Interviewer: The starting design is an antibody Fv against a toxin from Thalassotalea, with residues numbered sequentially along each chain.

Target: MANYILSNKADSDLAEIYEYGVLNFGKEQASNYLIGLHDKFELIIQNKFIGLSADEISLGLKRALHNSHVIFYQEQDANILIVRVLRSEMDFERHLY

Starting design: VH: EVKLEESGGGLVQPGGSMKLSCAASGFSFSSPIVDWVRQSPEKGLEWVAEISLNPYNFAIHYAESVKGRFTVSRDDSKSSVYLQMNSLRAEDTGIYYCSGFFFLYWGQGTLVTVSA VL: QVVLTQSPGIMSASPGEKVTITCSASSSVNSIYWFQQKPGTSPKLWIYSTSNLASGVPARFRGSGSGTSYSLTISRMEAEDAATYYCQQDSVNTYTFGGGTKLEIK

In silico complex, binder last:
């Protein structure tokens, strides 16, 4: 069964999302958002058709929406690598690397 | 795969001390929070303490029943969290779990028995 | 501090029956979390934020409620659903659990 792996930058992205959520909406809402992101990563693993190609940014890159964030990921042989989790309004090309 | 493993439980006399460890492996979600939860037949599940692993929110919280007696700490270099328990009482007897990522991940638990 | 009272404490259900487990809070809470635990195993997050099923939870489960009154419903009991269910609430930087409901299969 496939698993997901977070890049170092994606791990930092989740930490920043949590901190923002705690400061603006409270701990419960921030926790629920992170659980929801986990569930979305699991859904991506189970259903390869959810993501859209992001080859225009980087060859082999895919993206999926989750509320106000875009999940950027790569499919690997046994795993899905979560590359970044960025706010929808960001300039993705400047932040992906 | 994320795995949490508790250790350090055993038999201890009332008034004694014990230190529990929670080691994480396969940990892609090393940030934000680890909680200690205990379970006994008499009280069921009871939250004990929380420590933030998130670098933006360094917070430690305790249940009122353990405040002043228990101390939670972390060692990031070992991907570990600890629960130092002092002045132990019979009512502290139970299985102690560590739980991560907002209660999504749980260890198997370690038994603590406080008895004369 | 918020006290959670679960009802019933123990119940039995036949395969295919609808099951409802309740969780009452001593004062209003924003949401309730549910955990499933089978003997000899650790608890599992089952339902979060009142109505969201955790990953891998069968669609026959449903969470609902608001204020002080919450429930977990199984539309059609399966043998694998026999377990103890705990509700939990989060108030600022603390958590409390209900006393649990042991659900048995007939």
């Amino acid at each position: 069964m496939a698993n997901y792996i977070l890049s170092n930058k994606a791990d930092s992205d989740l930490a920043e999302i949590y901190e923002y959520g705690v400061l603006n909406f409270g701990k419960e809402q921030a926790s629920n958002y992170l659980i929801g992101l986990h569930d979305k990563f699991e859904l991506i693993i189970q259903n390869k058709f959810i993501g859209l190609s992001a080859d225009e940014i980087s060859l082999g890159l895919k993206r999926a929406l989750h509320n106000s964030h875009v999940i950027f990921y790569q499919e690997q042989d046994a795993n899905i690598l979560i590359v970044r989790v960025l706010r929808s309004e960001m300039d993705f090309e400047r932040h992906l690397y | 795969e994320v795995k949490l493993e508790e250790s350090g439980g055993g038999l201890v006399q009332p008034g004694g001390s014990m230190k529990l460890s929670c080691a994480a492996s396969g940990f892609s979600f090393s940030s934000p929070i680890v909680d200690w939860v205990r379970q006994s037949p008499e009280k069921g599940l009871e939250w004990v303490a929380e420590i933030s692993l998130n670098p933006y929110n360094f917070a430690i919280h305790y249940a009122e029943s353990v405040k002043g007696r228990f101390t939670v700490s972390r060692d990031d270099s070992k991907s570990s969290v600890y629960l130092q328990m002092n002045s132990l009482r019979a009512e502290d007897t139970g299985i102690y779990y560590c739980s991560g990522f907002f209660f999504l991940y749980w260890g198997q638990g370690t038994l603590v028995t406080v008895s004369a | 501090q918020v006290v959670l009272t679960q009802s019933p404490g123990i119940m039995s259900a036949s395969p295919g029956e609808k099951v409802t487990i309740t969780c009452s809070a001593s004062s209003s809470v924003n949401s309730i979390y549910w955990f499933q635990q089978k003997p000899g195993t650790s608890p599992k997050l089952w339902i979060y934020s009142t109505s969201n099923l955790a990953s891998g939870v069968p669609a026959r489960f449903r969470g609902s409620g608001s204020g002080t009154s919450y429930s977990l419903t199984i539309s059609r009991m399966e043998a694998e659903d026999a377990a103890t269910y705990y509700c939990q609430q989060d108030s600022v930087n603390t958590y409390t659990f209900g006393g649990g409901t042991k659900l048995e299969i007939k």

How does it sit?

Designer: Every structure and binding outcome here comes from computation, not measurement. VH Phe101, Phe102 and Leu104 cover a helical patch formed by target Tyr18, Ser31, Leu34, Ile35 and His38. VH Glu50 forms a salt bridge with target Lys27, while VL makes hydrogen bonds to target Lys27, Glu28, Asn32 and Asp39.

Interviewer: The first trial is VH Phe102 to Asn with VH Leu104 to Asp. Does it bind more tightly or more loosely?

Designer: Far more loosely, the prediction says. Both hydrophobic side chains rest on that patch beforehand, and the variant has no reliable pose. Burying polar replacements there is probably costly, though I can't separate the two edits.

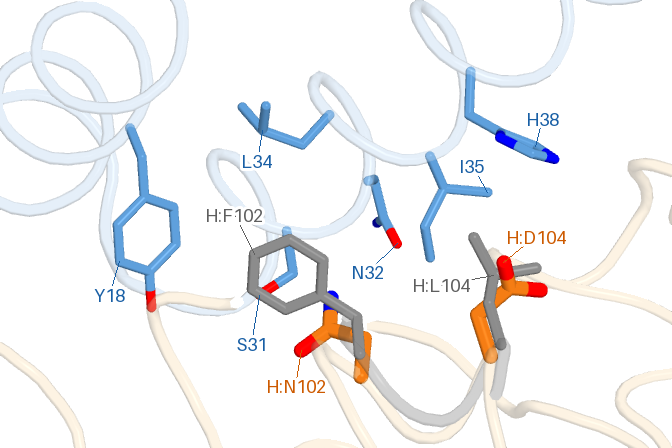
VH Phe102 to Asn and Leu104 to Asp are overlaid on the earlier pose, with old side chains gray, new ones orange, and target Tyr18, Ser31, Asn32, Leu34, Ile35 and His38 blue. Throughout, dashed lines are the polar contacts of just the one model drawn; the discussion ignores those that don't recur across predictions.

Interviewer: Is binding enhanced by VH Phe101 to Leu?

Designer: No, predicted binding is essentially unaltered. Leucine keeps target His38 but loses Leu34, while contacts appear elsewhere with target Asn3, Tyr4 and Ile5. A smaller hydrophobic residue seems adequate, but the starting design stays.

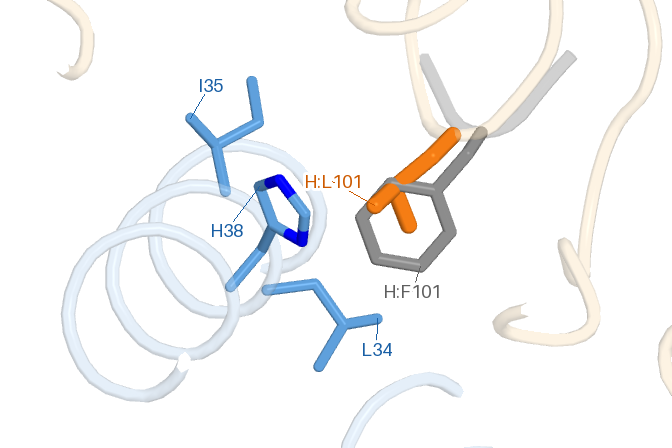
VH Phe101 to Leu is shown with target Leu34, Ile35 and His38.

Interviewer: Would VH Ser28 to Tyr with VL Ser55 to Asn hurt the grip?

Designer: No, binding is expected to hold steady. VL Asn55 gains a backbone hydrogen bond with target Asp39 and lies against Glu42, while the tyrosine only grazes target Asp11. The added contacts bring no clear benefit, and neither edit is kept.

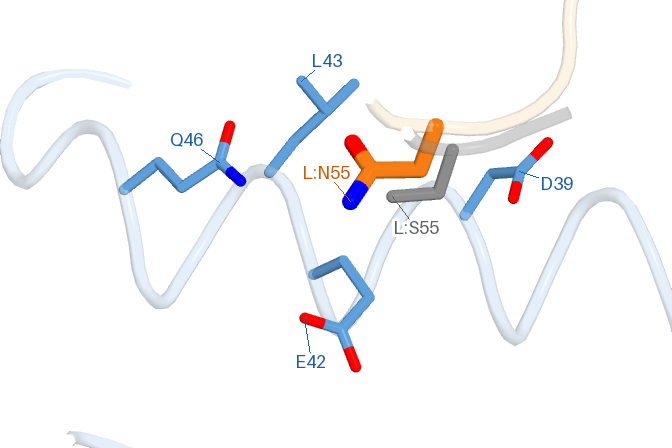
VL Ser55 to Asn is shown with target Asp39, Glu42, Leu43 and Gln46.

Interviewer: Compare VL Asn30 to Tyr plus VL Tyr48 to Leu with the starting design. Which binds more tightly?

Designer: The starting design, by a wide predicted margin. Its framework residue VL Tyr48 lies against target Ile35 and hydrogen-bonds to Asp39, whereas VL Asn30 hardly reaches target Glu28. I suspect the lost tyrosine, but the edits come together and the variant cannot be placed confidently.

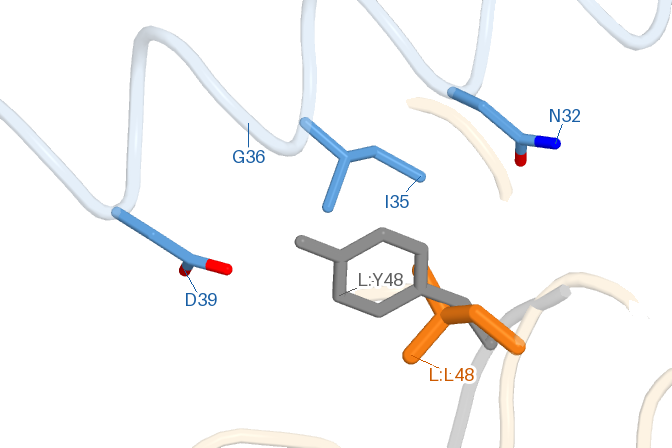
VL Tyr48 to Leu is shown with target Asn32, Ile35, Gly36 and Asp39.

Interviewer: Does VH Pro55 to Arg tighten or loosen binding?

Designer: It tightens predicted binding, giving the best design so far. Proline has no consistent target contact, while the long, positive arginine reaches target Glu19 and forms a salt bridge. That pairing probably helps, as may new packing of VH Leu104 and VL Leu45 against target Ile35.

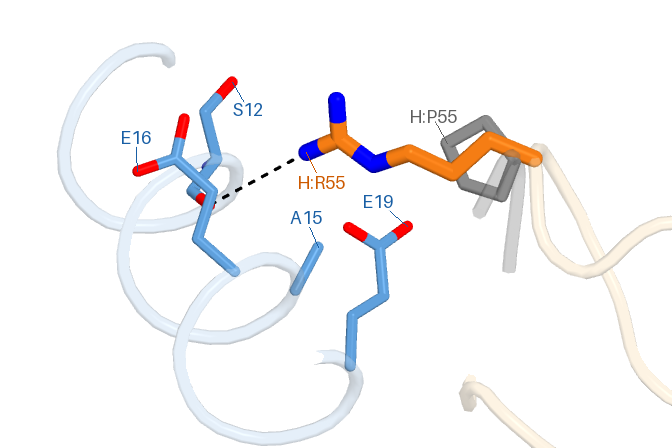
VH Pro55 to Arg is shown with target Ser12, Ala15, Glu16 and Glu19.

Interviewer: On that design, does VL Ser55 to Asp with VL Tyr95 to Trp enhance binding?

Designer: No, computed binding is diminished, so both are dropped. Beforehand, the serine touches target Glu42 and the tyrosine hydrogen-bonds to target Lys27. Without a dependable new pose, I can only infer that aspartate is repelled by its acidic neighbours, or that the tyrosine's hydroxyl is missed.

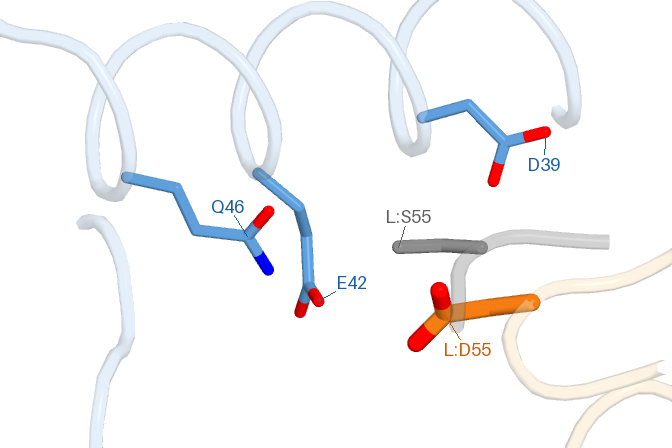
VL Ser55 to Asp is shown with target Asp39, Glu42 and Gln46.

Interviewer: Would VL Tyr48 to Phe with VL Ser49 to Met weaken the hold?

Designer: Yes, greatly, according to the prediction, and neither is kept. The edits remove hydroxyls from residues that hydrogen-bond to target Asp39 and Asn32, respectively. This polar edge may need polar partners, or methionine may crowd it; the variant's placement is too uncertain to tell.

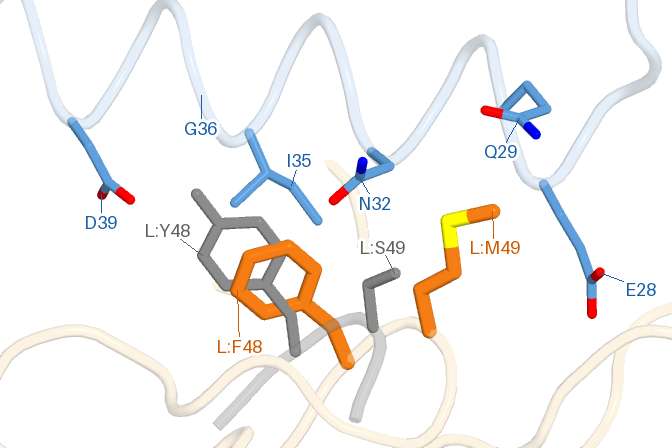
VL Tyr48 to Phe and Ser49 to Met are shown with target Glu28, Gln29, Asn32, Ile35, Gly36 and Asp39.

Interviewer: Which binds more tightly, the best design so far or a variant with VH Ser52 to Asp and VL Asp90 to Asn?

Designer: The variant, as modelled, so both edits carry forward. VH Asp52 now brushes target Tyr18, and VL residue 90 skims target Glu28 before and after. Removing a negative charge near that glutamate may help. The contacts themselves don't explain the gain, since VH Leu104 loses target Ile35 and VL Tyr95 loses its bond to target Lys27.

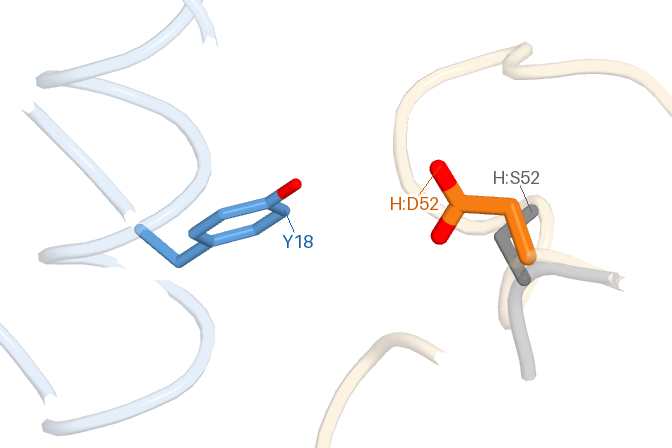
VH Ser52 to Asp is shown with target Tyr18.

Interviewer: Is binding tighter or looser with VH Ser28 to Gly and VL Ala54 to Arg?

Designer: Tighter in the prediction, and both are kept. Alanine scarcely reaches target Asp39, but arginine lies against it and makes a salt bridge. Glycine gives up a hydrogen bond to target Asp11, which VH Ser30 now touches. VL Tyr95 regains target Lys27, while VH Phe101 and Phe102 lose some packing. The salt bridge is a plausible cause, though it isn't tested alone.

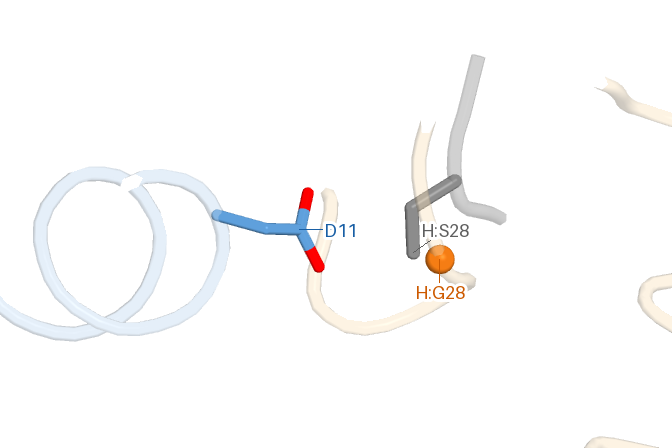
VH Ser28 to Gly is shown with target Asp11.

Interviewer: Does VH Phe101 to Leu enhance binding in this newer design?

Designer: No, modelled binding is essentially unchanged, and phenylalanine stays. Either side chain rests against target His38, suggesting that this contact doesn't require an aromatic ring.

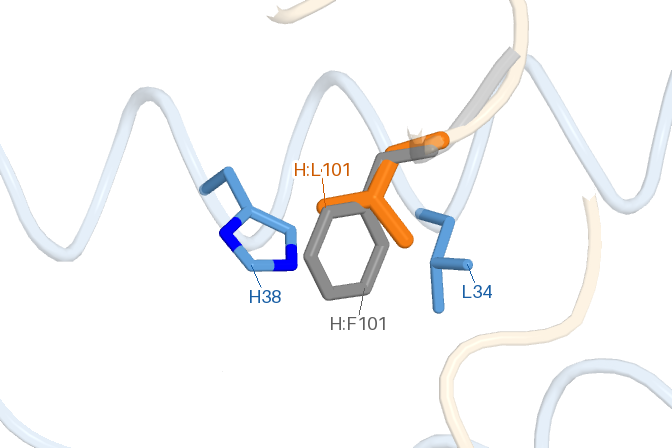
VH Phe101 to Leu is shown with target Leu34 and His38.

Interviewer: Would VH Leu53 to Ile hurt the grip?

Designer: No, predicted binding holds steady. Neither isomer contacts the target consistently here, which may explain the tolerance. VH Phe29 gains a backbone hydrogen bond with target Asp11, but the edit isn't adopted.

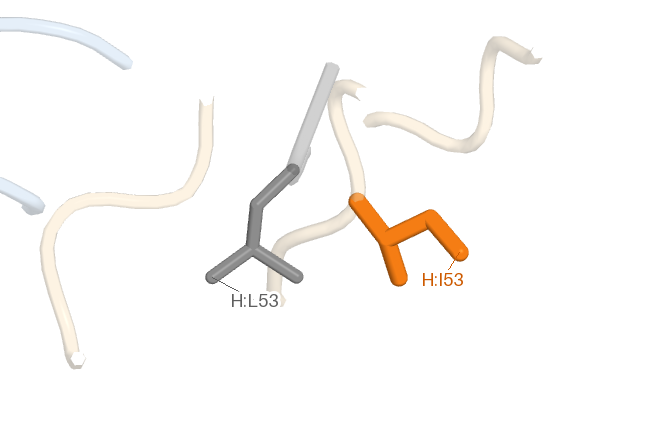
VH Leu53 to Ile is shown, with no target residue near enough to draw.

Interviewer: Set VH Phe101 to Leu plus VL Ser91 to Thr against the best design so far. Which binds better?

Designer: Neither; the predictions look equivalent, so nothing carries forward. Leucine touches target Leu34 as well as His38, and VH Asn54 picks up target Tyr18. VL residue 91 has no stable target contact in either form.

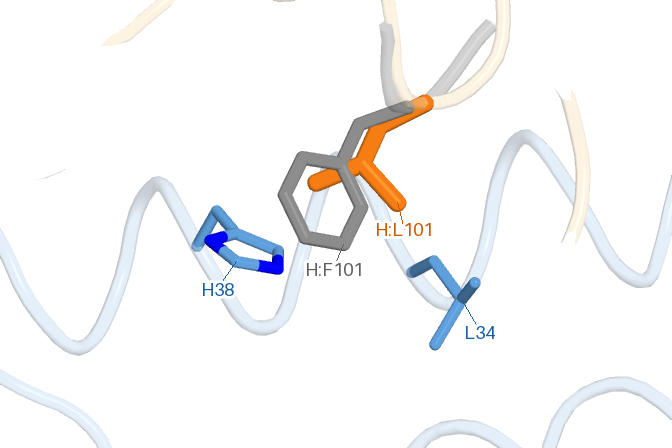
VH Phe101 to Leu is shown beside target Leu34 and His38.

Interviewer: Does VL Ser31 to Tyr with VL Ser91 to Thr bind more tightly or more loosely?

Designer: More loosely, by prediction, so both are dropped. VL Ser31 hydrogen-bonds to target Glu28, whereas tyrosine merely leans on it. The threonine still makes no steady contact and is tolerated in the previous trial, so the lost hydrogen bond is the likelier cause.

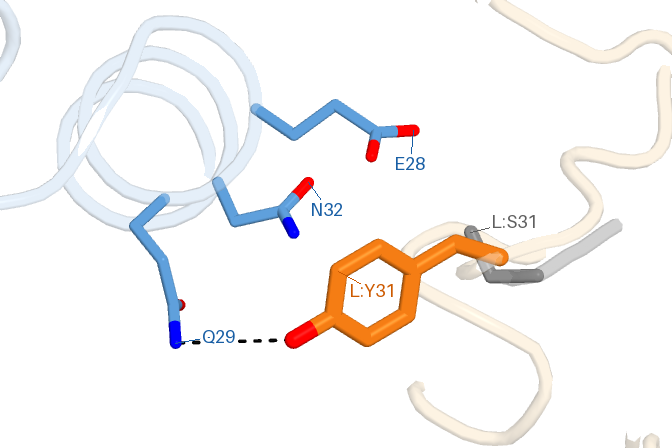
VL Ser31 to Tyr is shown with target Glu28, Gln29 and Asn32.

Interviewer: Is binding enhanced by VH Ile33 to Pro with VH Leu53 to Ile?

Designer: No, it is computed to be about the same, and neither stays. Proline largely withdraws from target Tyr18, and VH Pro32 loses it too, but VH Ile53 and Phe102 move against that ring. These and other contact changes seem to cancel out.

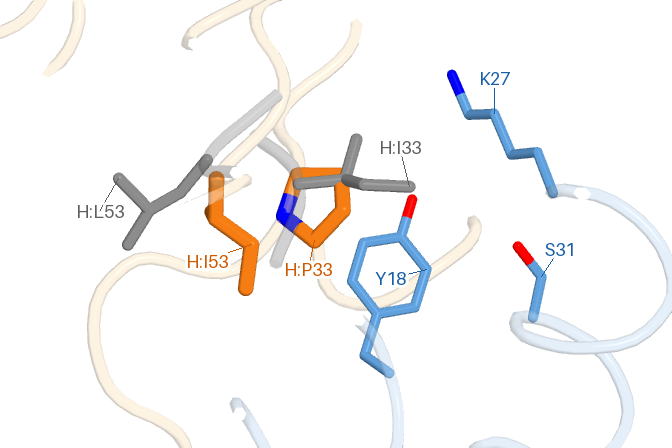
VH Ile33 to Pro and Leu53 to Ile are shown with target Tyr18, Lys27 and Ser31.

Interviewer: Would VH Pro32 to Ser with VH Leu104 to Ile hurt binding?

Designer: No, it is predicted to improve it, and both carry forward. Isoleucine keeps target His38 and adds Ile35. Serine lets go of target Tyr18, but VH Leu53 and Phe102 take it up, and VH Phe102 also regains target Leu34. A better hydrophobic fit may outweigh contacts lost at target Asp11, Glu19 and Leu23, though neither edit can claim sole credit.

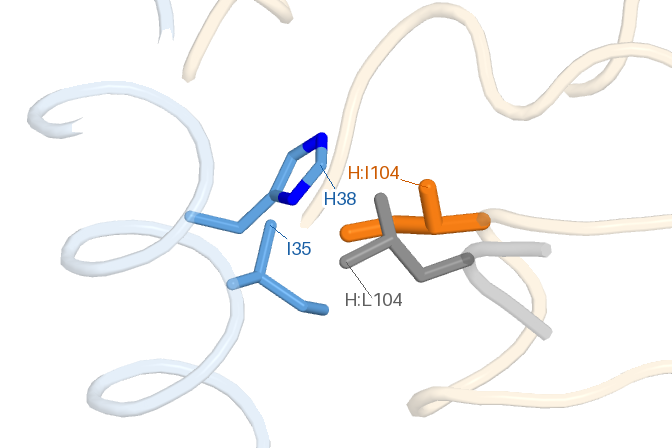
VH Leu104 to Ile is shown with target Ile35 and His38.

Interviewer: Which binds more tightly, that design or one with VH Tyr105 to His and VL Asn90 to Asp?

Designer: That design, by a large computed margin, so it stays. Histidine keeps the hydrogen bond to target Tyr4 but loses the packing against His38. Aspartate returns a negative charge near target Glu28, though still only grazing it. VL Tyr33 loses its bond to that glutamate, while VL Tyr48 gains one to target Asp39. Repulsion is plausible, but either edit could be responsible.

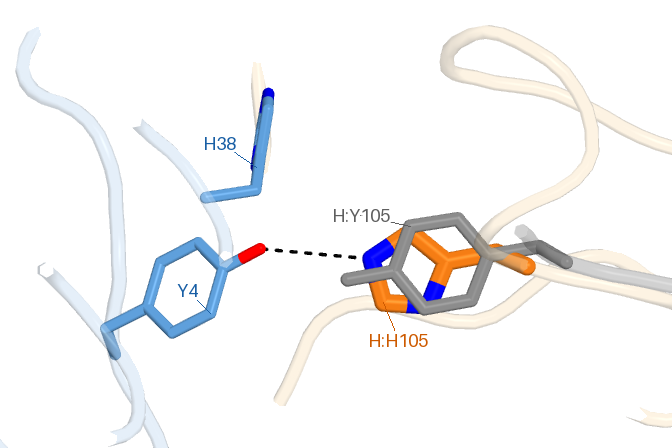
VH Tyr105 to His is shown with target Tyr4 and His38.

Interviewer: Does VH Tyr105 to Leu alone tighten or loosen binding?

Designer: Neither; it is predicted to bind about as well, and tyrosine stays. Leucine loses target Tyr4 and His38, while VH Val2 engages target Tyr4 and VH Phe101 reaches target Leu6. The tyrosine's contacts seem replaceable, which points toward VL Asp90 in the previous trial without clearing histidine.

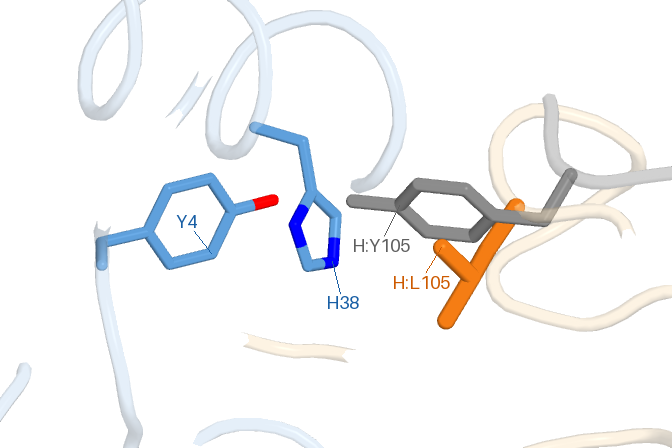
VH Tyr105 to Leu is shown with target Tyr4 and His38.

Interviewer: Which design is best overall?

Designer: The one carrying VH Ser28 to Gly, Pro32 to Ser, Ser52 to Asp, Pro55 to Arg and Leu104 to Ile, with VL Ala54 to Arg and Asp90 to Asn. It has a confidently modelled interface and is predicted to bind far better than the start.

Its sequence: VH: EVKLEESGGGLVQPGGSMKLSCAASGFGFSSSIVDWVRQSPEKGLEWVAEIDLNRYNFAIHYAESVKGRFTVSRDDSKSSVYLQMNSLRAEDTGIYYCSGFFFIYWGQGTLVTVSA VL: QVVLTQSPGIMSASPGEKVTITCSASSSVNSIYWFQQKPGTSPKLWIYSTSNLRSGVPARFRGSGSGTSYSLTISRMEAEDAATYYCQQNSVNTYTFGGGTKLEIK

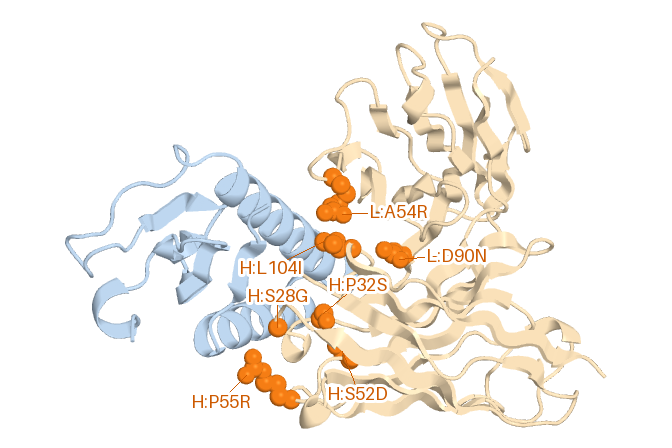
The whole final complex is shown with the target pale blue, the binder pale orange, and side chains that differ from the start as orange spheres.

Interviewer: What does this target want from a binder?

Designer: The predictions favor a hydrophobic centre over target Tyr18, Leu34, Ile35 and His38, supplied by VH Phe102, VH Ile104, and phenylalanine or leucine at VH 101, with VL Tyr48 alongside. Around it, they favor hydroxyl-bearing residues, with VL Ser31, Tyr33 and Ser49 bonding to target Glu28 and Asn32.

They also favor complementary charges: VH Glu50 by target Lys27, VL Arg54 by target Asp39, and VH Arg55 near target Glu19, although that last salt bridge isn't evident in the final model. Mostly on the evidence of paired edits, they disfavor polar replacements in the centre, acids at VL 55 and 90, a bulky residue at VL 31, and purely hydrophobic side chains at VL 48 and 49.